# An antibody interface on the E3 ubiquitin-protein ligase Topors

A tryptophan on a short helix, next to a loop of proline, isoleucine, cysteine and leucine, was the most distinctive residue of the site studied here. The target was the E3 ubiquitin-protein ligase Topors from Percomorphaceae, possibly a single domain of it, and the binder was an antibody Fv. All structures and effects on binding were computed rather than measured.

Target sequence: MSAIKVALQHSPKGGRHKTSKAMSAEVSPDSKCPICLDVFHNMSYLDRCLHKFCFRCILEWSKNKPECPLCKQPFRSIYHINSIYH

Starting design: VH: EVQLLESGGGVVQPGGSLRLSCAASGFTLSDSRANWVRQAPGRGLEWVSAILGNGGSTYYADSVKGRFTISRDNSKNTLYLQMNSLRAEDTAVYYCAKRQVYDSSGSGFNLSEYWGQGTLVTVSS VL: DIVMTQSPLSLPVTPGEPASISCRSSQSVLNSSGALLLDWYLQKPGQSPQLLIYLASNRASGVPDRFSGSGSGTDFTLKISRVEAEDVGVYYCMQGFHSLFTFGQGTRLEIK

Predicted starting complex, target first:
């Protein structure tokens, strides 16, 4: 089984955000990880199909089967965007 | 071994309060979304509340908004549901549930969802 | 909120025969990445619910391959290719598309 490569990609500058208080803010369906149904944490995407997941979710998934959970295409790399908001 | 264990159910009068606990063992509760789901006797499942990972946002069904508060104590790996102003229609078995990606040894699927056994809340005069 | 409507509500089945359960959502549960945020659960008598299918068509860990899910946008189907006695219980669809999750009303599968 081939090793899965993890690549860090520098986030484009998008502005500054602070973590909001725990209020009932609407979360876009497109900002959810399909695996855990939480908001993306350390959003990552696969090298061929470009589907997006939490880094931890797709990393743990990849230990068993290096195929996309959505489309089943094999992947070899997980691209991880380290977004820093100031 | 992975477990979720609810506790704190009981009989209360309308207008009363109760705090439910859900203790997790074998995994970290705070790493992603956790949910409370309830089931009135003889009825279907009703989603009640969620808390997102990393101390994130909370969400509530309209039927409980303003009366129930979900919270989490990460040092105890425990989810809570504070229920105030209880009504007869809140009578149900309350479950906590957590979706978990885990290391698999067999089937080709990495996704499970853990549910506790449920704790019964009865609201009656 | 997104209303989930199941059909039928009661499903008597002869062992060894197929079964099919429908779920319709009041609005699309397909996100812009192509994910169908629709799950299926089974609650066997006296047990807690268990996840069967996630993302419309993926079997959860330990779920037999006689269970399959399909659908698009607003219309979803759970199929059991050969019903066994252990499949008795109530089946629920659930949408995870919106922040507020909602379940269908349930389909009770029984052996006749």
């Amino acid at each position: 089984m081939s090793a899965i490569k993890v690549a860090l990609q520098h986030s484009p500058k998008g502005g500054r955000h602070k973590t909001s208080k725990a209020m009932s803010a609407e979360v876009s369906p497109d900002s959810k990880c399909p695996i855990c149904l939480d908001v993306f944490h350390n959003m990552s995407y696969l090298d061929r199909c470009l589907h997006k997941f939490c880094f931890r979710c797709i990393l743990e998934w990849s230990k068993n089967k290096p195929e996309c959970p959505l489309c089943k295409q094999p992947f070899r790399s997980i691209y991880h965007i380290n977004s820093i908001y100031h | 071994e992975v477990q979720l264990l609810e506790s704190g159910g009981g009989v209360v009068q309308p207008g009363g309060s109760l705090r439910l606990s859900c203790a997790a063992s074998g995994f970290t509760l705070s790493d992603s979304r956790a949910n409370w789901v309830r089931q009135a006797p003889g009825r279907g499942l009703e989603w009640v509340s969620a808390i997102l990972g990393n101390g994130g946002s909370t969400y509530y069904a309209d039927s409980v908004k303003g009366r129930f508060t979900i919270s989490r104590d990460n040092s105890k790996n425990t989810l809570y549901l504070q229920m105030n102003s209880l009504r007869a229609e809140d009578t149900a078995v309350y479950y906590c549930a957590k979706r978990q990606v885990y290391d698999s040894s067999g089937s080709g699927f990495n996704l499970s969802e853990y549910w506790g056994q449920g704790t019964l809340v009865t609201v009656s005069s | 909120d997104i209303v989930m409507t199941q059909s039928p509500l009661s499903l008597p089945v002869t062992p060894g025969e197929p079964a099919s359960i429908s779920c319709r959502s009041s609005q699309s549960v397909l996100n812009s990445s192509g994910a169908l945020l629709l799950d299926w659960y089974l609650q066997k008598p006296g047990q807690s619910p268990q996840l069967l299918i996630y993302l419309a068509s993926n079997r959860a860990s330990g779920v037999p391959d006689r269970f399959s899910g399909s659908g698009s946008g607003t219309d979803f189907t759970l199929k059991i290719s050969r019903v066994e006695a252990e499949d008795v219980g109530v089946y629920y669809c659930m949408q995870g598309f919106h922040s507020l999750f909602t379940f269908g009303q349930g389909t009770r599968l029984e052996i006749k």

Binder residues are marked HC (heavy chain) or LC (light chain) and numbered sequentially along each chain, while unmarked residues belong to the target. Each mutant was compared with the parent sequence, the best design up to that point.

## The central loop and its flanks

The first mutant carried R to V at HC position 99, in CDR-H3; predicted target binding was diminished. The arginine had rested against L37, whereas the valine mutant could not be placed reliably on the target. A short, branched side chain may have lacked the reach to support this loop.

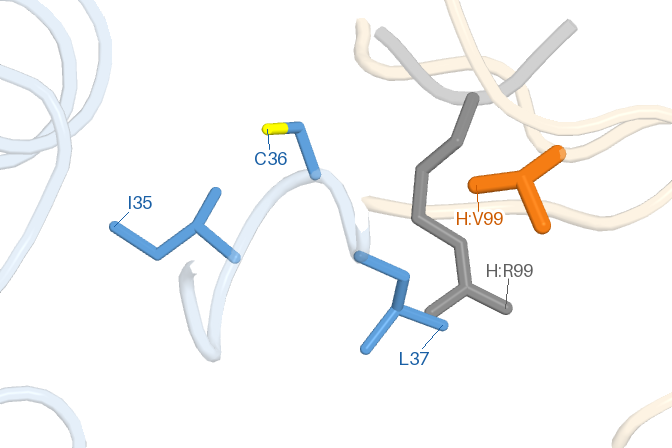
R to V at HC position 99 beside target I35, C36 and L37, with the old side chain gray, the new one orange and target residues blue. Each close-up shows one of several predicted models, with close polar atoms joined by dashes; some don't hold up in repeat predictions, and the text doesn't count them.

The binder bearing S to Y at LC position 33, in CDR-L1, was predicted to engage the target about as tightly as the parent sequence. The tyrosine kept the backbone hydrogen bond to H51, added one to the K32 backbone, and lay against D30, P34, H51 and L70. Contacts from LC A35 to P34 and from LC S99 to V27 disappeared, perhaps offsetting these gains, and the serine was retained.

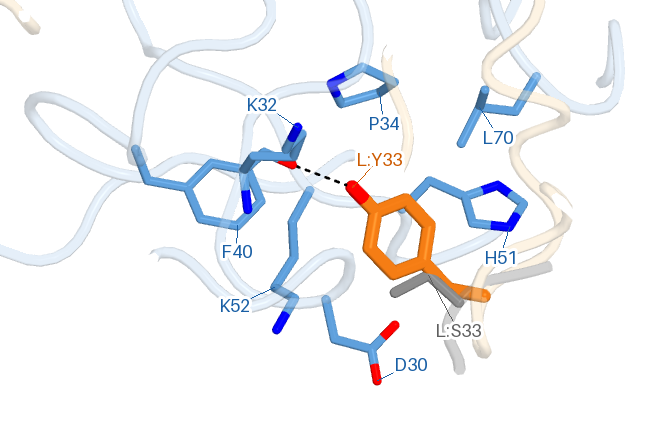
S to Y at LC position 33, with target D30, K32, P34, H51 and L70.

A variant combining L to S at HC position 52, N to S at HC position 54, F to Y at HC position 109 and H to G at LC position 98 was expected to bind more strongly, and became the parent sequence. Where phenylalanine had only grazed N64, HC Y109 met W61 and hydrogen-bonded to E67, as its added hydroxyl allowed. In CDR-H2, HC S52 largely gave up the leucine's contact with D38, and HC S54 kept a hydrogen bond to H41. LC G98 still bonded to K32 through its backbone. No single replacement could be credited.

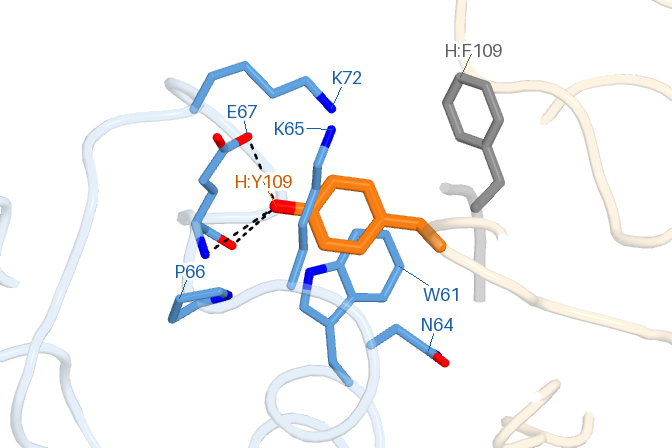
F to Y at HC position 109, with target W61, N64 and E67.

The next mutant paired S to D at LC position 33 with F to Y at LC position 97; modelled binding was enhanced, and both were carried forward. The aspartate preserved the backbone bond to H51 and formed a salt bridge with K52, which neither serine nor tyrosine could offer. LC Y97 stayed against P29 and made a backbone hydrogen bond to K32. Charge pairing was a plausible contributor, although the replacements were not separated.

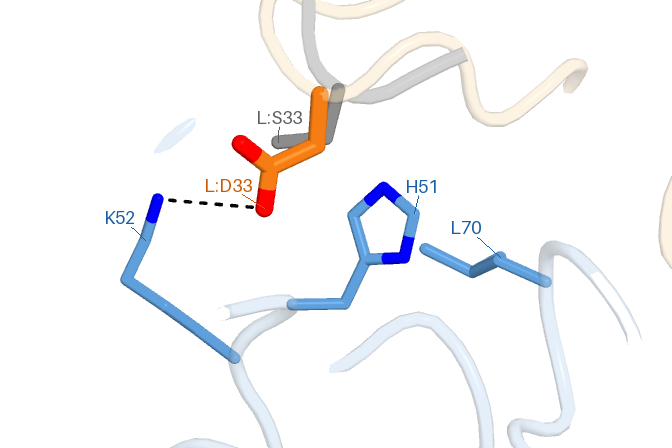
S to D at LC position 33, with target H51, K52 and L70.

## The CDR3 loops and their neighbours

The binder bearing S to D at HC position 107 and L to F at HC position 111 was predicted to hold the target less tightly than its parent. Neither residue at HC position 107 made steady contact, while the phenylalanine pressed against I35, which leucine had only brushed. HC R33 also came near the like-charged K32, but the contacts gave no clear explanation.

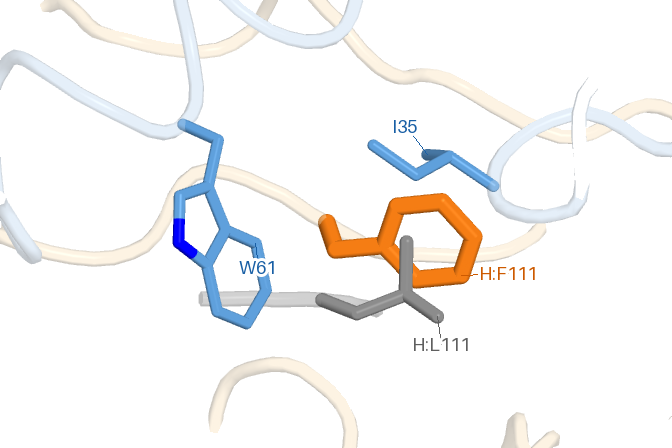
L to F at HC position 111, with target I35 and W61.

The variant with S to D at LC position 99, in CDR-L3, was expected to bind on par with the parent and was not kept. Serine had skimmed A25, E26 and V27. Aspartate settled against V27 but found no positive partner, which may explain why its charge brought no benefit.

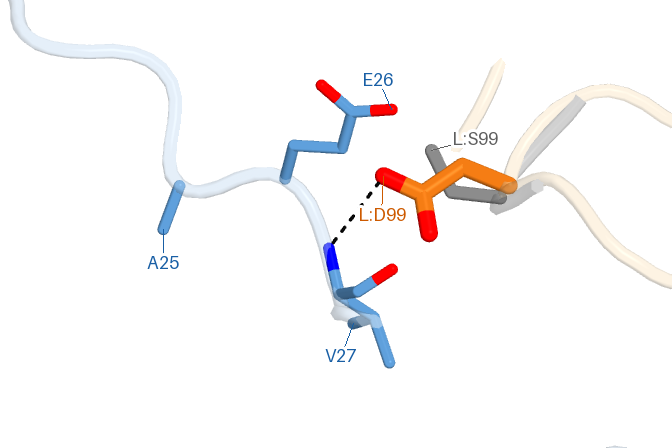
S to D at LC position 99, with target A25, E26 and V27.

Another mutant carried R to I at HC position 33, S to F at HC position 107, N to K at HC position 110 and F to R at LC position 101; computed binding was reduced. HC I33 preserved the contacts with D38, and HC F107 stayed clear of the target. HC K110 lost the asparagine's contact with W61 and its hydrogen bond to N64, while LC R101 set a charge against the nonpolar L37 in place of an aromatic ring. Either of these last two could have been costly.

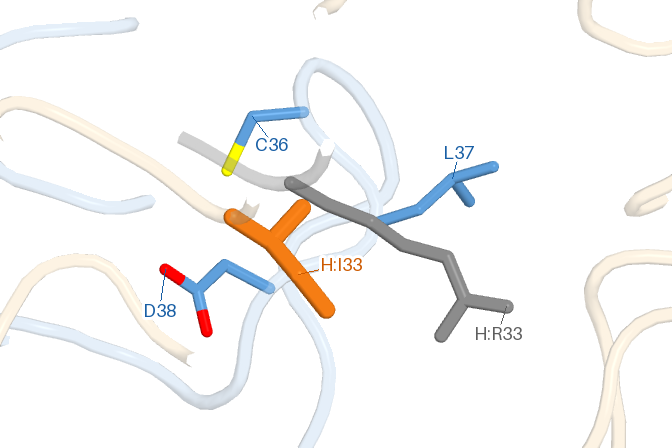
R to I at HC position 33, with target C36, L37 and D38.

The binder bearing N to S at LC position 31 was modelled to engage the target about as tightly as the parent, which remained in place. The shorter serine made only glancing contact with D30 and with P29, on which asparagine had rested, and the salt bridge from LC D33 to K52 vanished. That bridge was therefore apparently not essential.

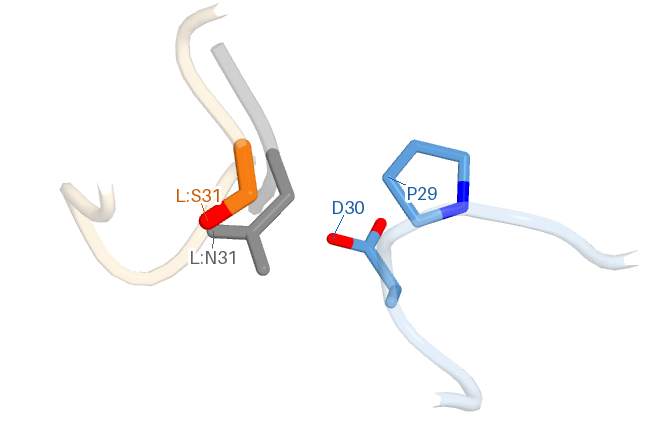
N to S at LC position 31, with target P29 and D30.

The variant with R to F at HC position 99 was expected to bind far more weakly than the parent. Arginine had lain along C36 and L37, but phenylalanine, like valine, yielded no dependable binding arrangement. As both small and large hydrophobic residues fared poorly, arginine's flexible reach or polar tip probably mattered.

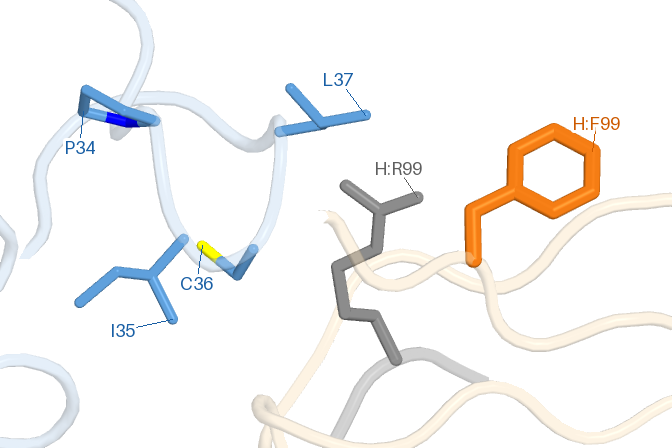
R to F at HC position 99, with target P34, I35, C36 and L37.

## The heavy-chain face around D38

The following mutant carried G to D at HC position 55, in CDR-H2; predicted binding was strengthened, and it became the parent sequence. Glycine had made no steady contact, and aspartate only grazed V39. However, HC S52 gained a hydrogen bond to D38, and HC S54 gained bonds to D38 and the V39 backbone. The benefit thus seemed indirect, perhaps arising from a better-positioned loop.

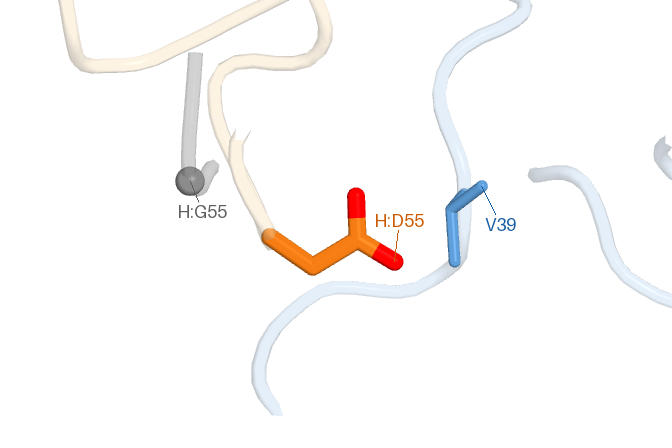
G to D at HC position 55, with target V39.

The binder bearing S to D at HC position 32, in CDR-H1, was predicted to engage the target more tightly, and was adopted in turn. Serine had scarcely reached D38, whereas aspartate formed a salt bridge with R56. This charge pairing presumably outweighed the hydrogen bonds lost elsewhere, including the backbone bond from HC R33 to D38.

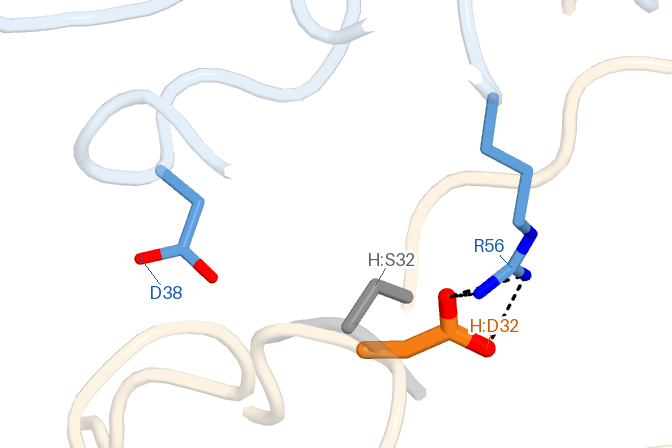
S to D at HC position 32, with target D38 and R56.

A variant with S to L at HC position 52, S to G at HC position 104, N to H at HC position 110 and N to S at LC position 31 was expected to bind far more weakly. Leucine touched D38 but could not replace the serine's hydrogen bond, and HC G104 lost a backbone bond to N64. HC H110 kept contact with W61 and N64 but lacked the bond to the W61 backbone. LC S31 again loosened from P29, but had been tolerated alone in an earlier parent, so suspicion fell on the heavy-chain replacements.

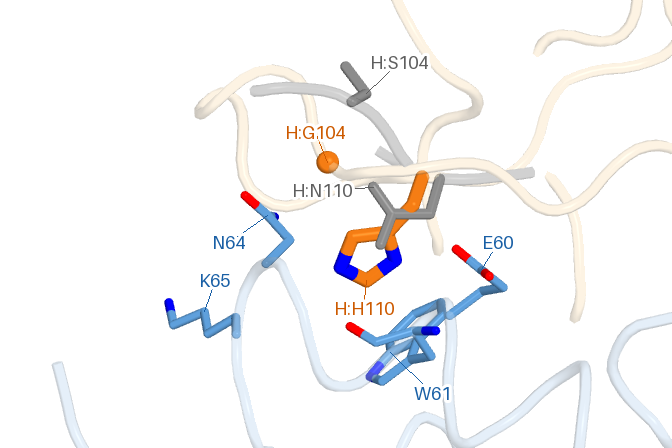
N to H at HC position 110 and S to G at HC position 104, with target W61, N64 and K65.

The next mutant combined S to A at HC position 52, S to N at HC position 57, D to S at HC position 103 and Y to F at LC position 97; modelled binding was greatly diminished. Alanine lacked the hydroxyl that had bonded to D38. HC N57 grazed K21 instead of A25, and backbone bonds from HC T58 to A25 and HC Y60 to S24 were lost. LC F97 kept the tyrosine's contacts, and HC S103 gained a hydrogen bond to E60, suggesting that the damage lay around CDR-H2.

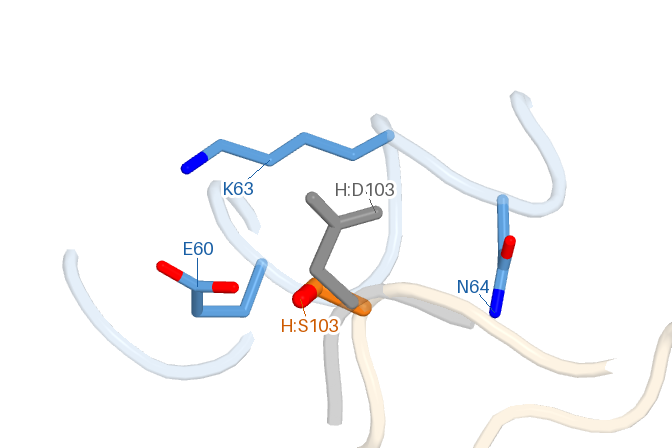
D to S at HC position 103, with target E60, K63 and N64.

The binder bearing S to K at HC position 57 was predicted to bind about as tightly as the parent, and the serine stayed. Lysine leaned more fully on A25 but formed no salt bridge, consistent with a tolerant position at the edge of the site.

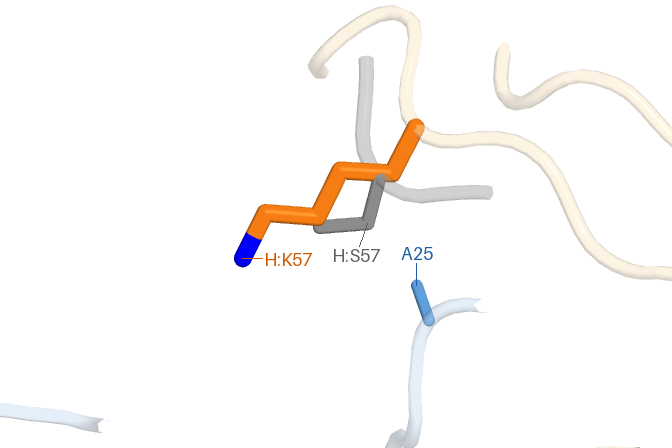
S to K at HC position 57, with target A25.

## CDR-H3 and the helix around W61

The variant with S to G at HC position 107 was expected to match the parent in binding and was not adopted. Neither residue contacted the target steadily, so removing the side chain presumably cost little.

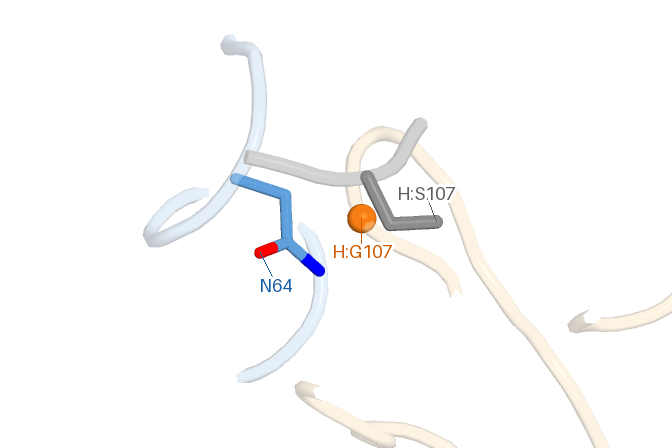
S to G at HC position 107, with target N64.

A further mutant carried V to Y at HC position 101, N to V at LC position 58, Y to F at LC position 97 and S to P at LC position 99; computed binding was weakened. HC Y101 extended the valine's contact with E60 to I35 and C57, and LC F97 preserved the existing contacts. LC V58 traded a hydrogen bond to K72 for contact with W61, while LC P99 touched S24 and lost the bond to the V27 backbone. Heavy-chain bonds to S24 and A25 also disappeared. The added nonpolar contact apparently did not repay these losses.

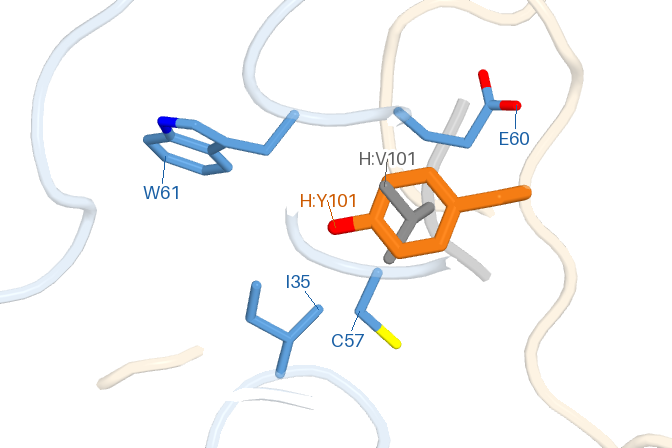
V to Y at HC position 101, with target I35, C57, E60 and W61.

The binder bearing S to D at HC positions 52 and 57, D to S at HC position 103 and S to V at HC position 105 was predicted to engage the target far less tightly. No reliable complex emerged, so new contacts could not be assigned. In the parent, HC S52 had bonded to D38, while the other three had lightly touched A25, E60, K63 or N64. Repulsion between HC D52 and D38 was a plausible but untested cause.

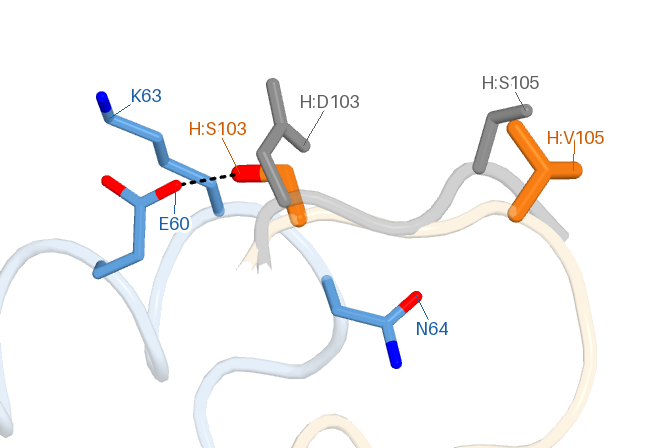
D to S at HC position 103 and S to V at HC position 105, with target E60, K63 and N64.

## The interface as a whole

The best design was the mutant that introduced HC D32, which had inherited HC S52, S54, D55 and Y109 and LC D33, Y97 and G98. Its interface was modelled with confidence, and its predicted binding was far stronger than that of the starting design.

Final design: VH: EVQLLESGGGVVQPGGSLRLSCAASGFTLSDDRANWVRQAPGRGLEWVSAISGSDGSTYYADSVKGRFTISRDNSKNTLYLQMNSLRAEDTAVYYCAKRQVYDSSGSGYNLSEYWGQGTLVTVSS VL: DIVMTQSPLSLPVTPGEPASISCRSSQSVLNSDGALLLDWYLQKPGQSPQLLIYLASNRASGVPDRFSGSGSGTDFTLKISRVEAEDVGVYYCMQGYGSLFTFGQGTRLEIK

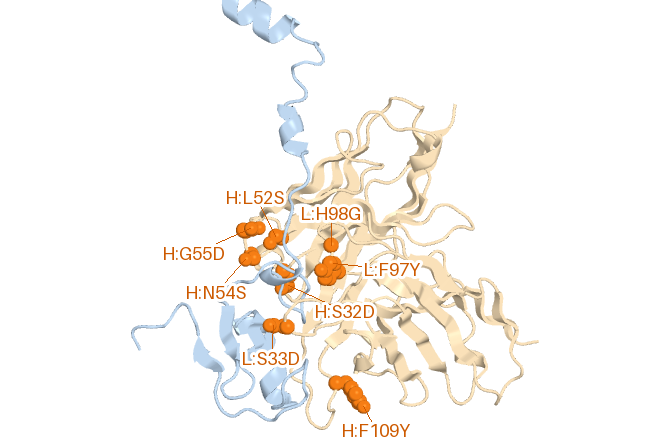
The final complex, with the target pale blue, the binder pale orange and side chains that differ from the start as orange spheres.

The predictions favored arginine at HC position 99, lying along C36 and L37 and bonding to the I35 backbone. They also favored aspartate at HC position 32 opposite R56, and at HC position 55, where it seemed to support its neighbours. The best designs met D38 with serines at HC positions 52 and 54, W61 and N64 with asparagine at HC position 110, and K52 with aspartate at LC position 33, although these were not tested singly. Nonpolar LC L37, L55 and F101 covered the target's P34, L70 and L37, while the CDR-L3 backbone held K32.

The predictions argued most directly against valine or phenylalanine at HC position 99. Every mutant that gave up HC S52 or HC N110 also fared worse, though always alongside other replacements. Added bulk alone was not enough, and the preferred interface kept its hydrogen-bond network while placing acidic side chains opposite the target's basic residues.